Q: The target is the hydrogenase maturation factor HypA from Thermoplasmata: MHEFSVMSQIIDGLIEESKKWNAVKVEEVFLDLGDFTMLGEEQLKFSYEILSKDTILQGSTLTINHVKGTIECDCGFKGEMSPSEDSPHRIVPILECPKCRGPARIVNGRECTIKNLRLVVPDV

The starting minibinder is: QPPVVEEEGEETEYEVDGLTIRRYSYLRVYPEDIIEIDGKKYRRYFEEYDFSVEINPEALEEQNQ

Predicted complex (target, then binder):
Amino acid sequence: MHEFSVMSQIIDGLIEESKKWNAVKVEEVFLDLGDFTMLGEEQLKFSYEILSKDTILQGSTLTINHVKGTIECDCGFKGEMSPSEDSPHRIVPILECPKCRGPARIVNGRECTIKNLRLVVPDV
Amino acid sequence: QPPVVEEEGEETEYEVDGLTIRRYSYLRVYPEDIIEIDGKKYRRYFEEYDFSVEINPEALEEQNQ
Repeated sequence: MHEFSVMSQIIDGLIEESKKWNAVKVEEVFLDLGDFTMLGEEQLKFSYEILSKDTILQGSTLTINHVKGTIECDCGFKGEMSPSEDSPHRIVPILECPKCRGPARIVNGRECTIKNLRLVVPDV
Repeated sequence: QPPVVEEEGEETEYEVDGLTIRRYSYLRVYPEDIIEIDGKKYRRYFEEYDFSVEINPEALEEQNQ
């Protein structure tokens, strides 16, 4: 299950970043979830809760924003495209250009990205 | 409020267990309010940070099967 391994890398990165700032606590984390990652929001939130326990991230709020995927095609089409919601296909998207039905290339939406965090730092 | 840190850091990219990780250094860090906990003062900061994870296509194909 990729959600757990993805979140494990995210947690490691967040802890490293927070320590760089000498933070005592993280209050909020903002995550952009690309549509073409095929990752489940609820599974990511569950993994976050488990992996953040007993860390500087414990008790923080994870906010997930969905990013629409975009594709392009040799026929000249460029635009947003949603992956199929059918259960058998949610792991690997099937991408055909809506204009010519040829193969489409993903331009955006393949990444799970931390964009922002809110830190609590001693004020000496 | 202007940021207390504003810089472009070095981008690093590496792979771990079928994942591609891209990480930037700080982009911007903004000070927020001061809070007091048990007589000690703390400041909240809002950080713009860019840490991306992409699943390699080969790993996705294995999960499909």

Where do they meet?

A: Binder strands 5 and 6 pair with the target's backbone between C112 and D123, while binder side chains also reach a helical face that includes target V6, Q9, E17 and W21. All structures and outcomes here are computed predictions, plausible but unverified by measurement.

Q: The first step puts K41M, R43M and R44Y into binder strand 5. K41 and R43 pair with the target's backbone, and R44 forms a salt bridge with target E27. Is predicted binding upgraded or downgraded?

A: Sharply downgraded. The model cannot place this variant reliably, so its contacts are unknown. Removing three positive charges near target E27 and D123 may be responsible.

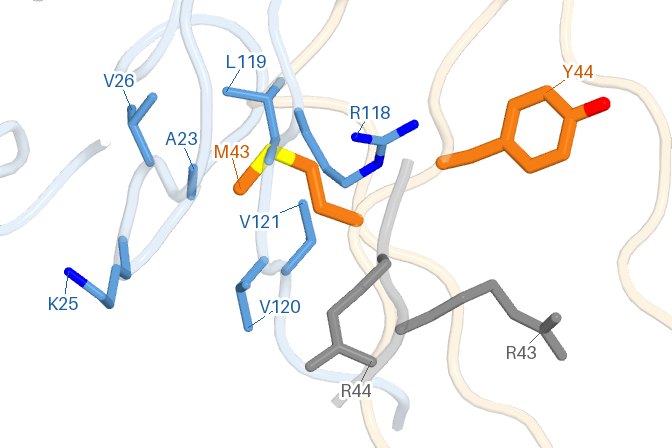
R44Y and R43M are overlaid on the starting pose near target R118 to V121, with old side chains gray, new ones orange and target residues blue. Throughout, dashed lines are the polar contacts of just the one model drawn; only those that persist from model to model count as bonds in the text.

Q: Next come L27V, K41R and D50N. Binder L27 has no stable contact, K41 pairs with target D123, and loop residue D50 bridges to target K115. True or false: predicted binding stays about equal?

A: False; it improves, and this becomes the baseline. R41 keeps the backbone bond and adds packing and a salt bridge with D123, while V27 and N50 only graze the target. Arginine's reach plausibly helps, though its effect isn't isolated.

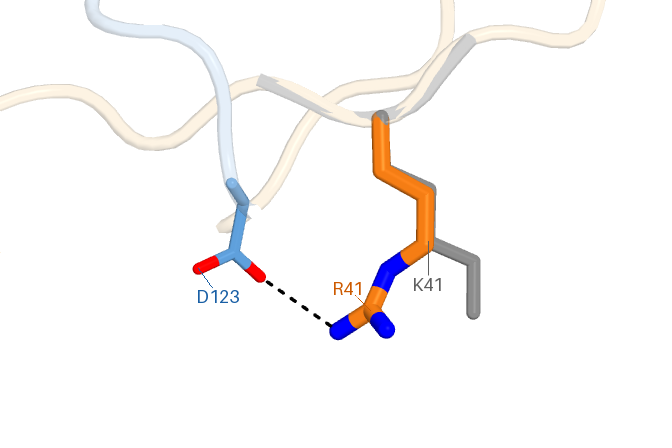
K41R is shown beside target D123.

Q: Take V16I, E47G and S52H. V16 touches target Q9, E47 contacts target E17, W21 and L117, and S52 meets target E111 and T113. Should we expect a downgrade?

A: Yes, a downgrade. I16 still touches Q9 and H52 hydrogen-bonds to T113, but G47 retains only backbone bonds. Glycine probably leaves a gap between the target's helix and strand.

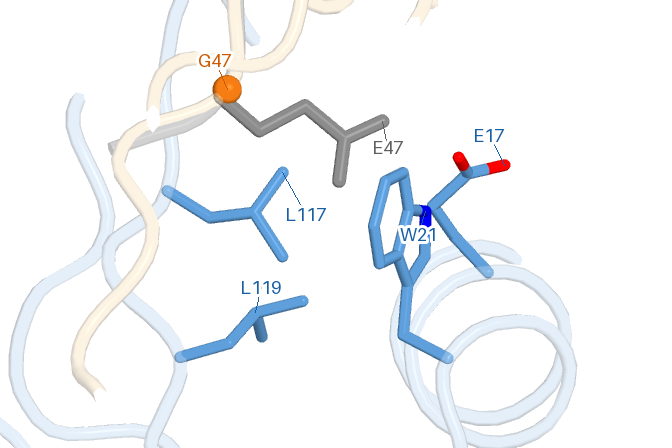
E47G is shown with target E17, W21 and L117.

Q: Binder R41 and R43 both lie against target D123, and E48 brushes target K115 and N116. Do R41N, R43G and E48D reduce predicted affinity?

A: Yes, it seems to fall. N41 moves to target V124 and D48 hydrogen-bonds to N116, but the D123 contacts disappear. G43 keeps its backbone pairing, though flexible glycine may loosen the strand.

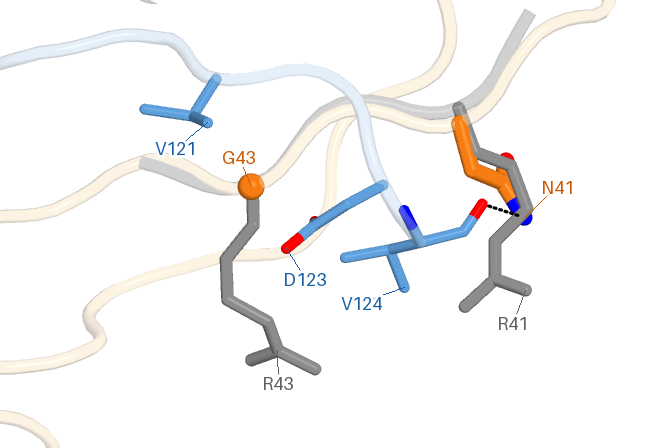
R43G and R41N are shown near target V121, D123 and V124.

Q: What about V16N, F46Q and N64Y? V16 rests on target Q9, F46 covers target F30, N116 and R118, and N64 skims target I91. A predicted upgrade or downgrade?

A: A downgrade. All three new side chains make only faint contact. Trading a broad aromatic ring on strand 5 for polar glutamine likely costs useful packing, and the binder's N16 may add to the loss.

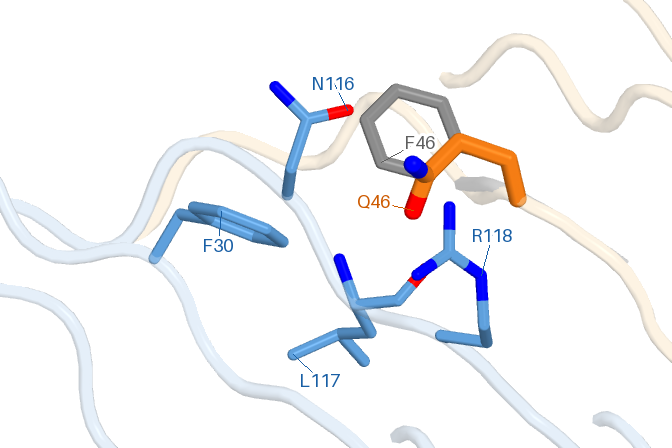
F46Q is shown against target F30, N116 and R118.

Q: Now L19F, I21S and Y49K. On strand 3, L19 touches target S5 and V6, and I21 target Q9; loop residue Y49 lies against target E17, I114 and L117. True or false: modelled binding matches the baseline's?

A: False; it is far worse, and no reliable pose emerges. Serine and lysine may strip away too much hydrophobic surface, but there are no contacts to confirm that.

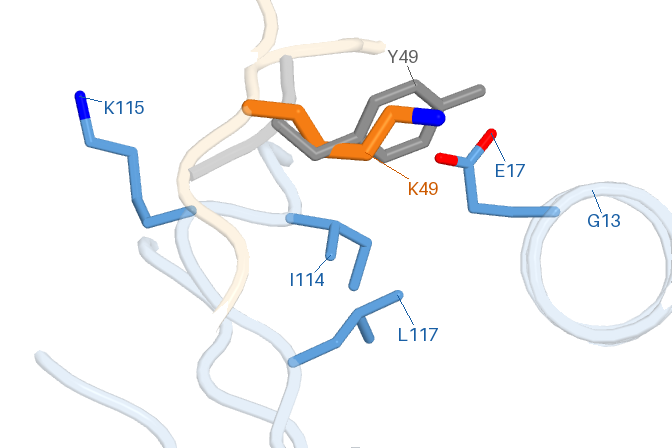
Y49K is shown with target E17, I114 and L117.

Q: Consider V29H, E47N and E54D. V29 touches target W21, E47 sits among target E17, W21 and L117, and E54 bridges to target R110. Does the model count this as a downgrade?

A: Yes, a large one. H29 still meets W21, but N47 loses its side-chain contacts and D54 scarcely reaches R110. Both may be too short: removing the like charge beside E17 doesn't rescue this combination.

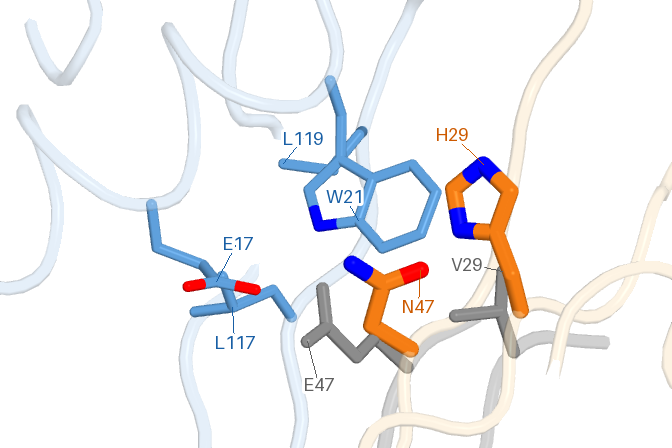
E47N and V29H are shown near target E17, W21 and L117.

Q: Binder I21 touches target Q9, I55 on strand 6 nestles against target H2, V6 and L39, and helical L60 has no regular partner. Do I21L, I55T and L60K lower computed affinity?

A: Yes, it seems to drop. L21 keeps Q9, and K60 remains unengaged. T55 keeps L39 and gains target T37 and a backbone bond to target R110, but leaves H2 and V6. That patch probably prefers a larger, nonpolar side chain.

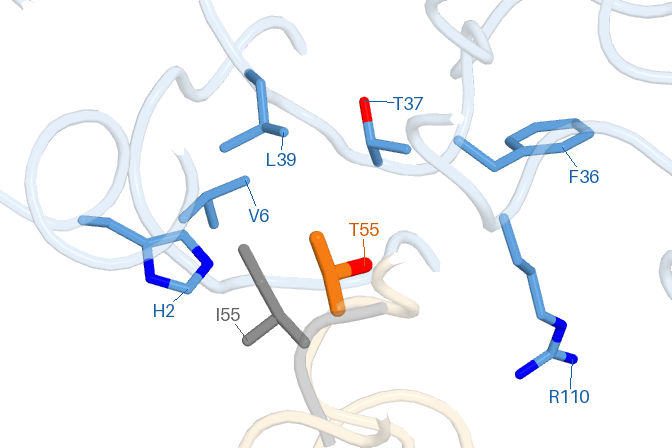
I55T is shown among target H2, V6, T37, L39 and R110.

Q: Then E7K, L19F and L60I. E7 bridges to target K20 and touches target W21, L19 meets target S5 and V6, and L60 is free. Upgrade or downgrade in predicted binding?

A: A downgrade. K7 loses both contacts, and I60 only grazes target R110. F19 settles on target H2 and V6 while binder I55 loses its packing there, suggesting that the ring crowds it out.

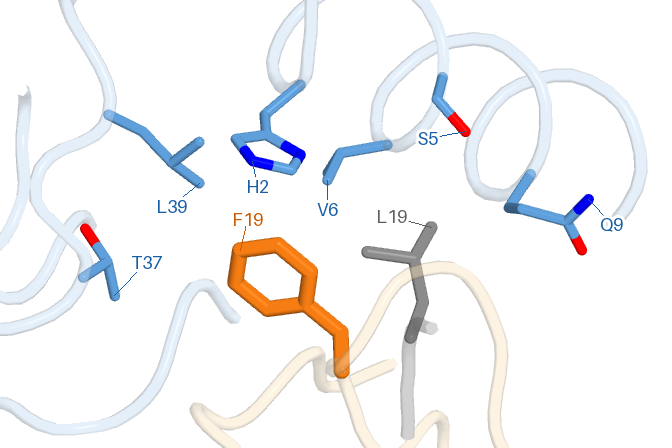
L19F is shown with target H2, S5, V6 and L39.

Q: Next are G9P, S25G and E47M. The first two sit in loops without stable target contacts; E47 touches target E17 and L117 and hydrogen-bonds to target W21. True or false: expected binding is about equal?

A: False; it is better, and all three mutations join the baseline. M47 packs against E17, W21 and L117. Methionine plausibly fills the space that glycine and asparagine leave open, without glutamate's repulsion from E17. The loop changes may contribute too.

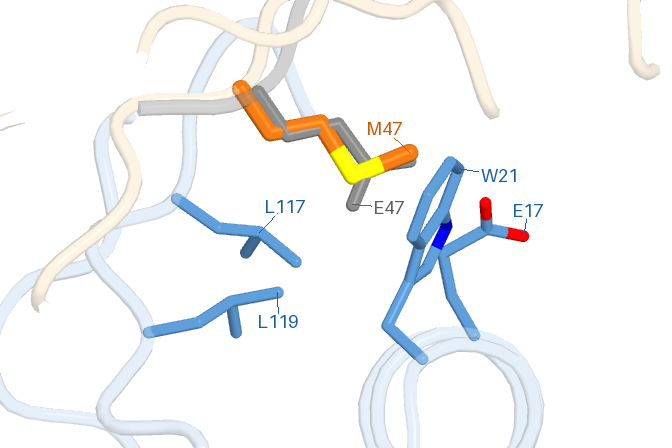
E47M is shown among target E17, W21 and L117.

Q: How about E11P, D17G and S52H? Binder loop residues E11 and D17 lack lasting contacts; S52 hydrogen-bonds to target E111 and touches target T113. Should this be considered a predicted downgrade?

A: No, essentially a lateral move, so the baseline stays. H52 bonds to T113 instead, and binder R22 loses its salt bridge to E111. Gains and losses may cancel.

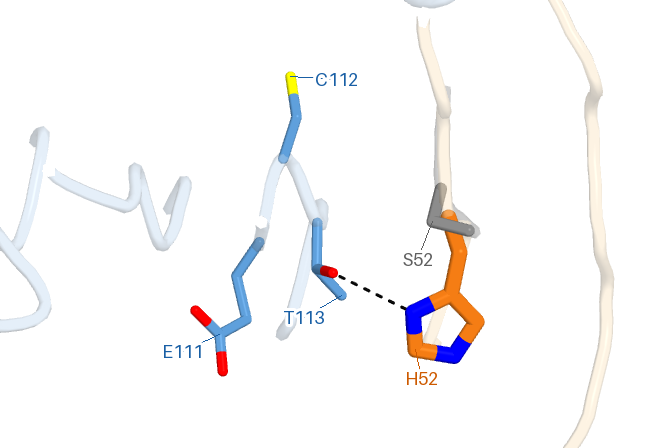
S52H is shown beside target E111, C112 and T113.

Q: Binder F46 covers target F30, N116 and R118, Y49 covers target E17, I114 and L117, and A59 brushes target H2. Do F46I, Y49K and A59G reduce modelled affinity?

A: Yes, it seems to fall steeply. I46 keeps only R118, K49 keeps only its backbone bond to target K115, and G59 has no stable contact. Binder L19 and I21 also lose their hold on the target helix. Removing two aromatic rings is the likeliest cause.

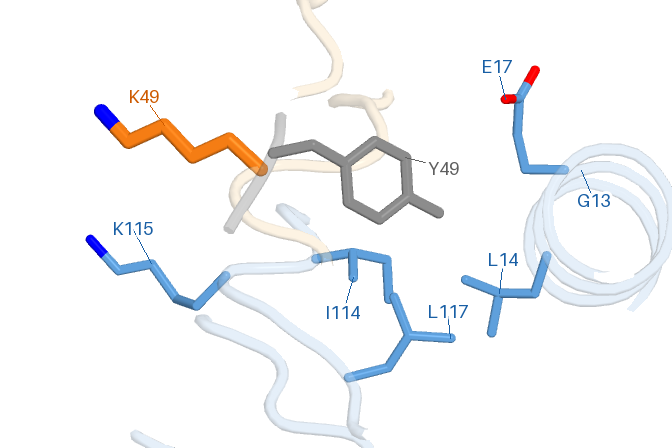
Y49K is shown near target E17, I114, K115 and L117.

Q: Now Y24I, Y42F and N64S. Y24 skims target E111 and T113, N64 skims target I91, and Y42 lies on target V24 and V120 to P122. Is the prediction an upgrade or a downgrade?

A: A downgrade. F42 keeps the same partners, while I24 and S64 lose their faint contacts. Other contacts shift both ways, leaving no clear explanation.

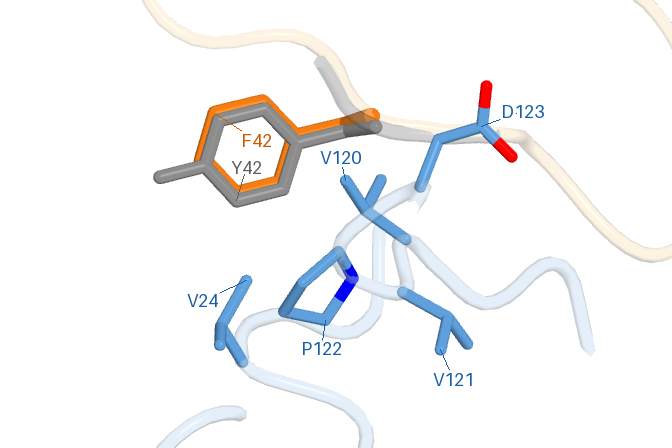
Y42F is shown against target V24, V120, V121 and P122.

Q: Take E11P, Y26K and S52H. In the baseline, loop residues E11 and Y26 have no steady partners, and S52 meets target E111 and T113. True or false: computed binding is about equal?

A: False; it improves, giving a new baseline. H52 packs against both residues and hydrogen-bonds to T113, while P11 and K26 stay unengaged. This differs from the earlier lateral move only in having Y26K and lacking D17G, so those loop choices seem to matter, though neither position holds the target directly.

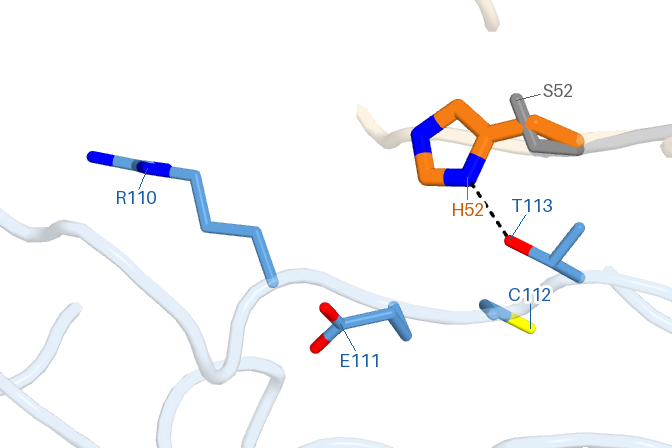
S52H is shown with target R110 to T113.

Q: What of R41S, R44K and H52L? R41 bridges to target D123, R44 bridges to target E27 and touches target R118, and H52 bonds to target T113. Should we expect a downgrade?

A: Yes, a large one. S41 retains only its backbone bond, K44 keeps E27 but loses R118, and L52 touches only target E111. Serine lacks the charge and leucine the hydrogen-bonding groups, so the losses probably add up.

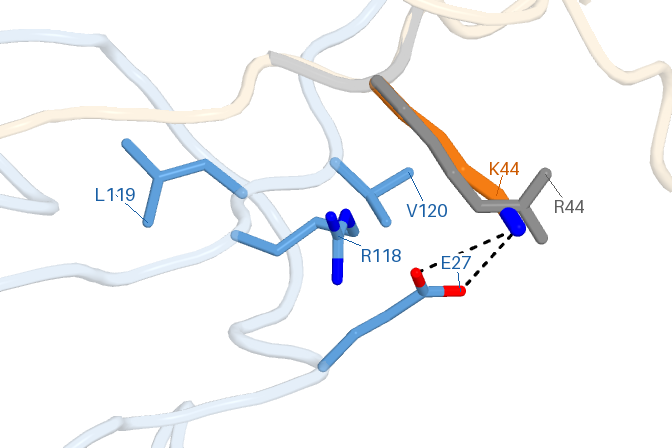
R44K is shown near target E27 and R118.

Q: Binder M47 touches target E17, W21 and L117, Y49 touches target E17, I114 and L117, and N50 hydrogen-bonds to target K115. Do M47Y, Y49L and N50Y reduce predicted affinity?

A: Yes, it seems to decrease. Y47 keeps its partners and adds a hydrogen bond to W21, but L49 trades E17 and I114 for target N116, and Y50 merely leans on K115. The loop losses may outweigh any gain at 47.

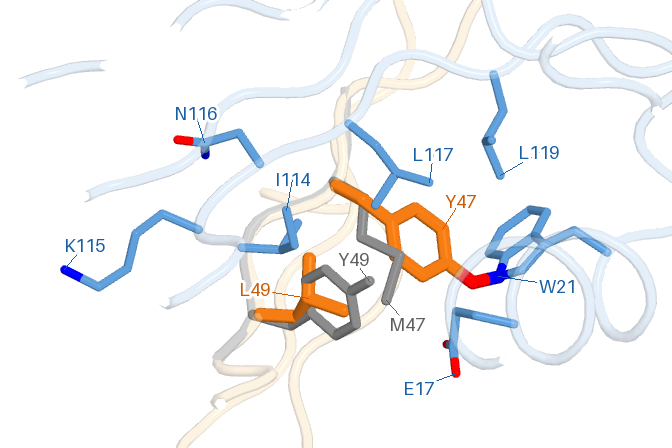
M47Y and Y49L are shown with target E17, W21, I114 and L117.

Q: Which design comes out best?

A: The one carrying G9P, E11P, S25G, Y26K, L27V, K41R, E47M, D50N and S52H, predicted to bind far better than the start: QPPVVEEEPEPTEYEVDGLTIRRYGKVRVYPEDIIEIDGKRYRRYFMEYNFHVEINPEALEEQNQ

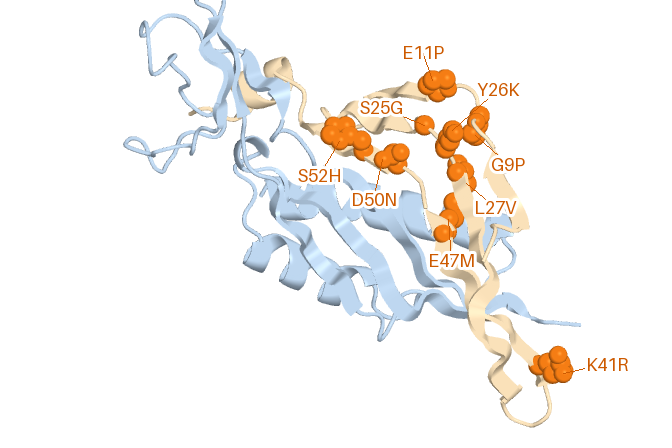
The final complex shows the target in pale blue, the binder in pale orange and the changed side chains as orange spheres.

Q: So what does this target want from a binder?

A: The predictions favor backbone pairing along binder strands 5 and 6, with arginines at 41 and 44 facing target D123 and E27, and aromatic rings at 42, 46 and 49. They also favor a long, uncharged side chain at 47, a hydrogen-bonding one at 52, and aliphatic ones at 19, 21 and 55 against the target's helical face. They disfavor removing strand 5's positive charges, shortening 47, replacing the rings at 46 and 49, enlarging 19 or making 55 polar. Because the mutations come in groups, each single-position preference remains an inference.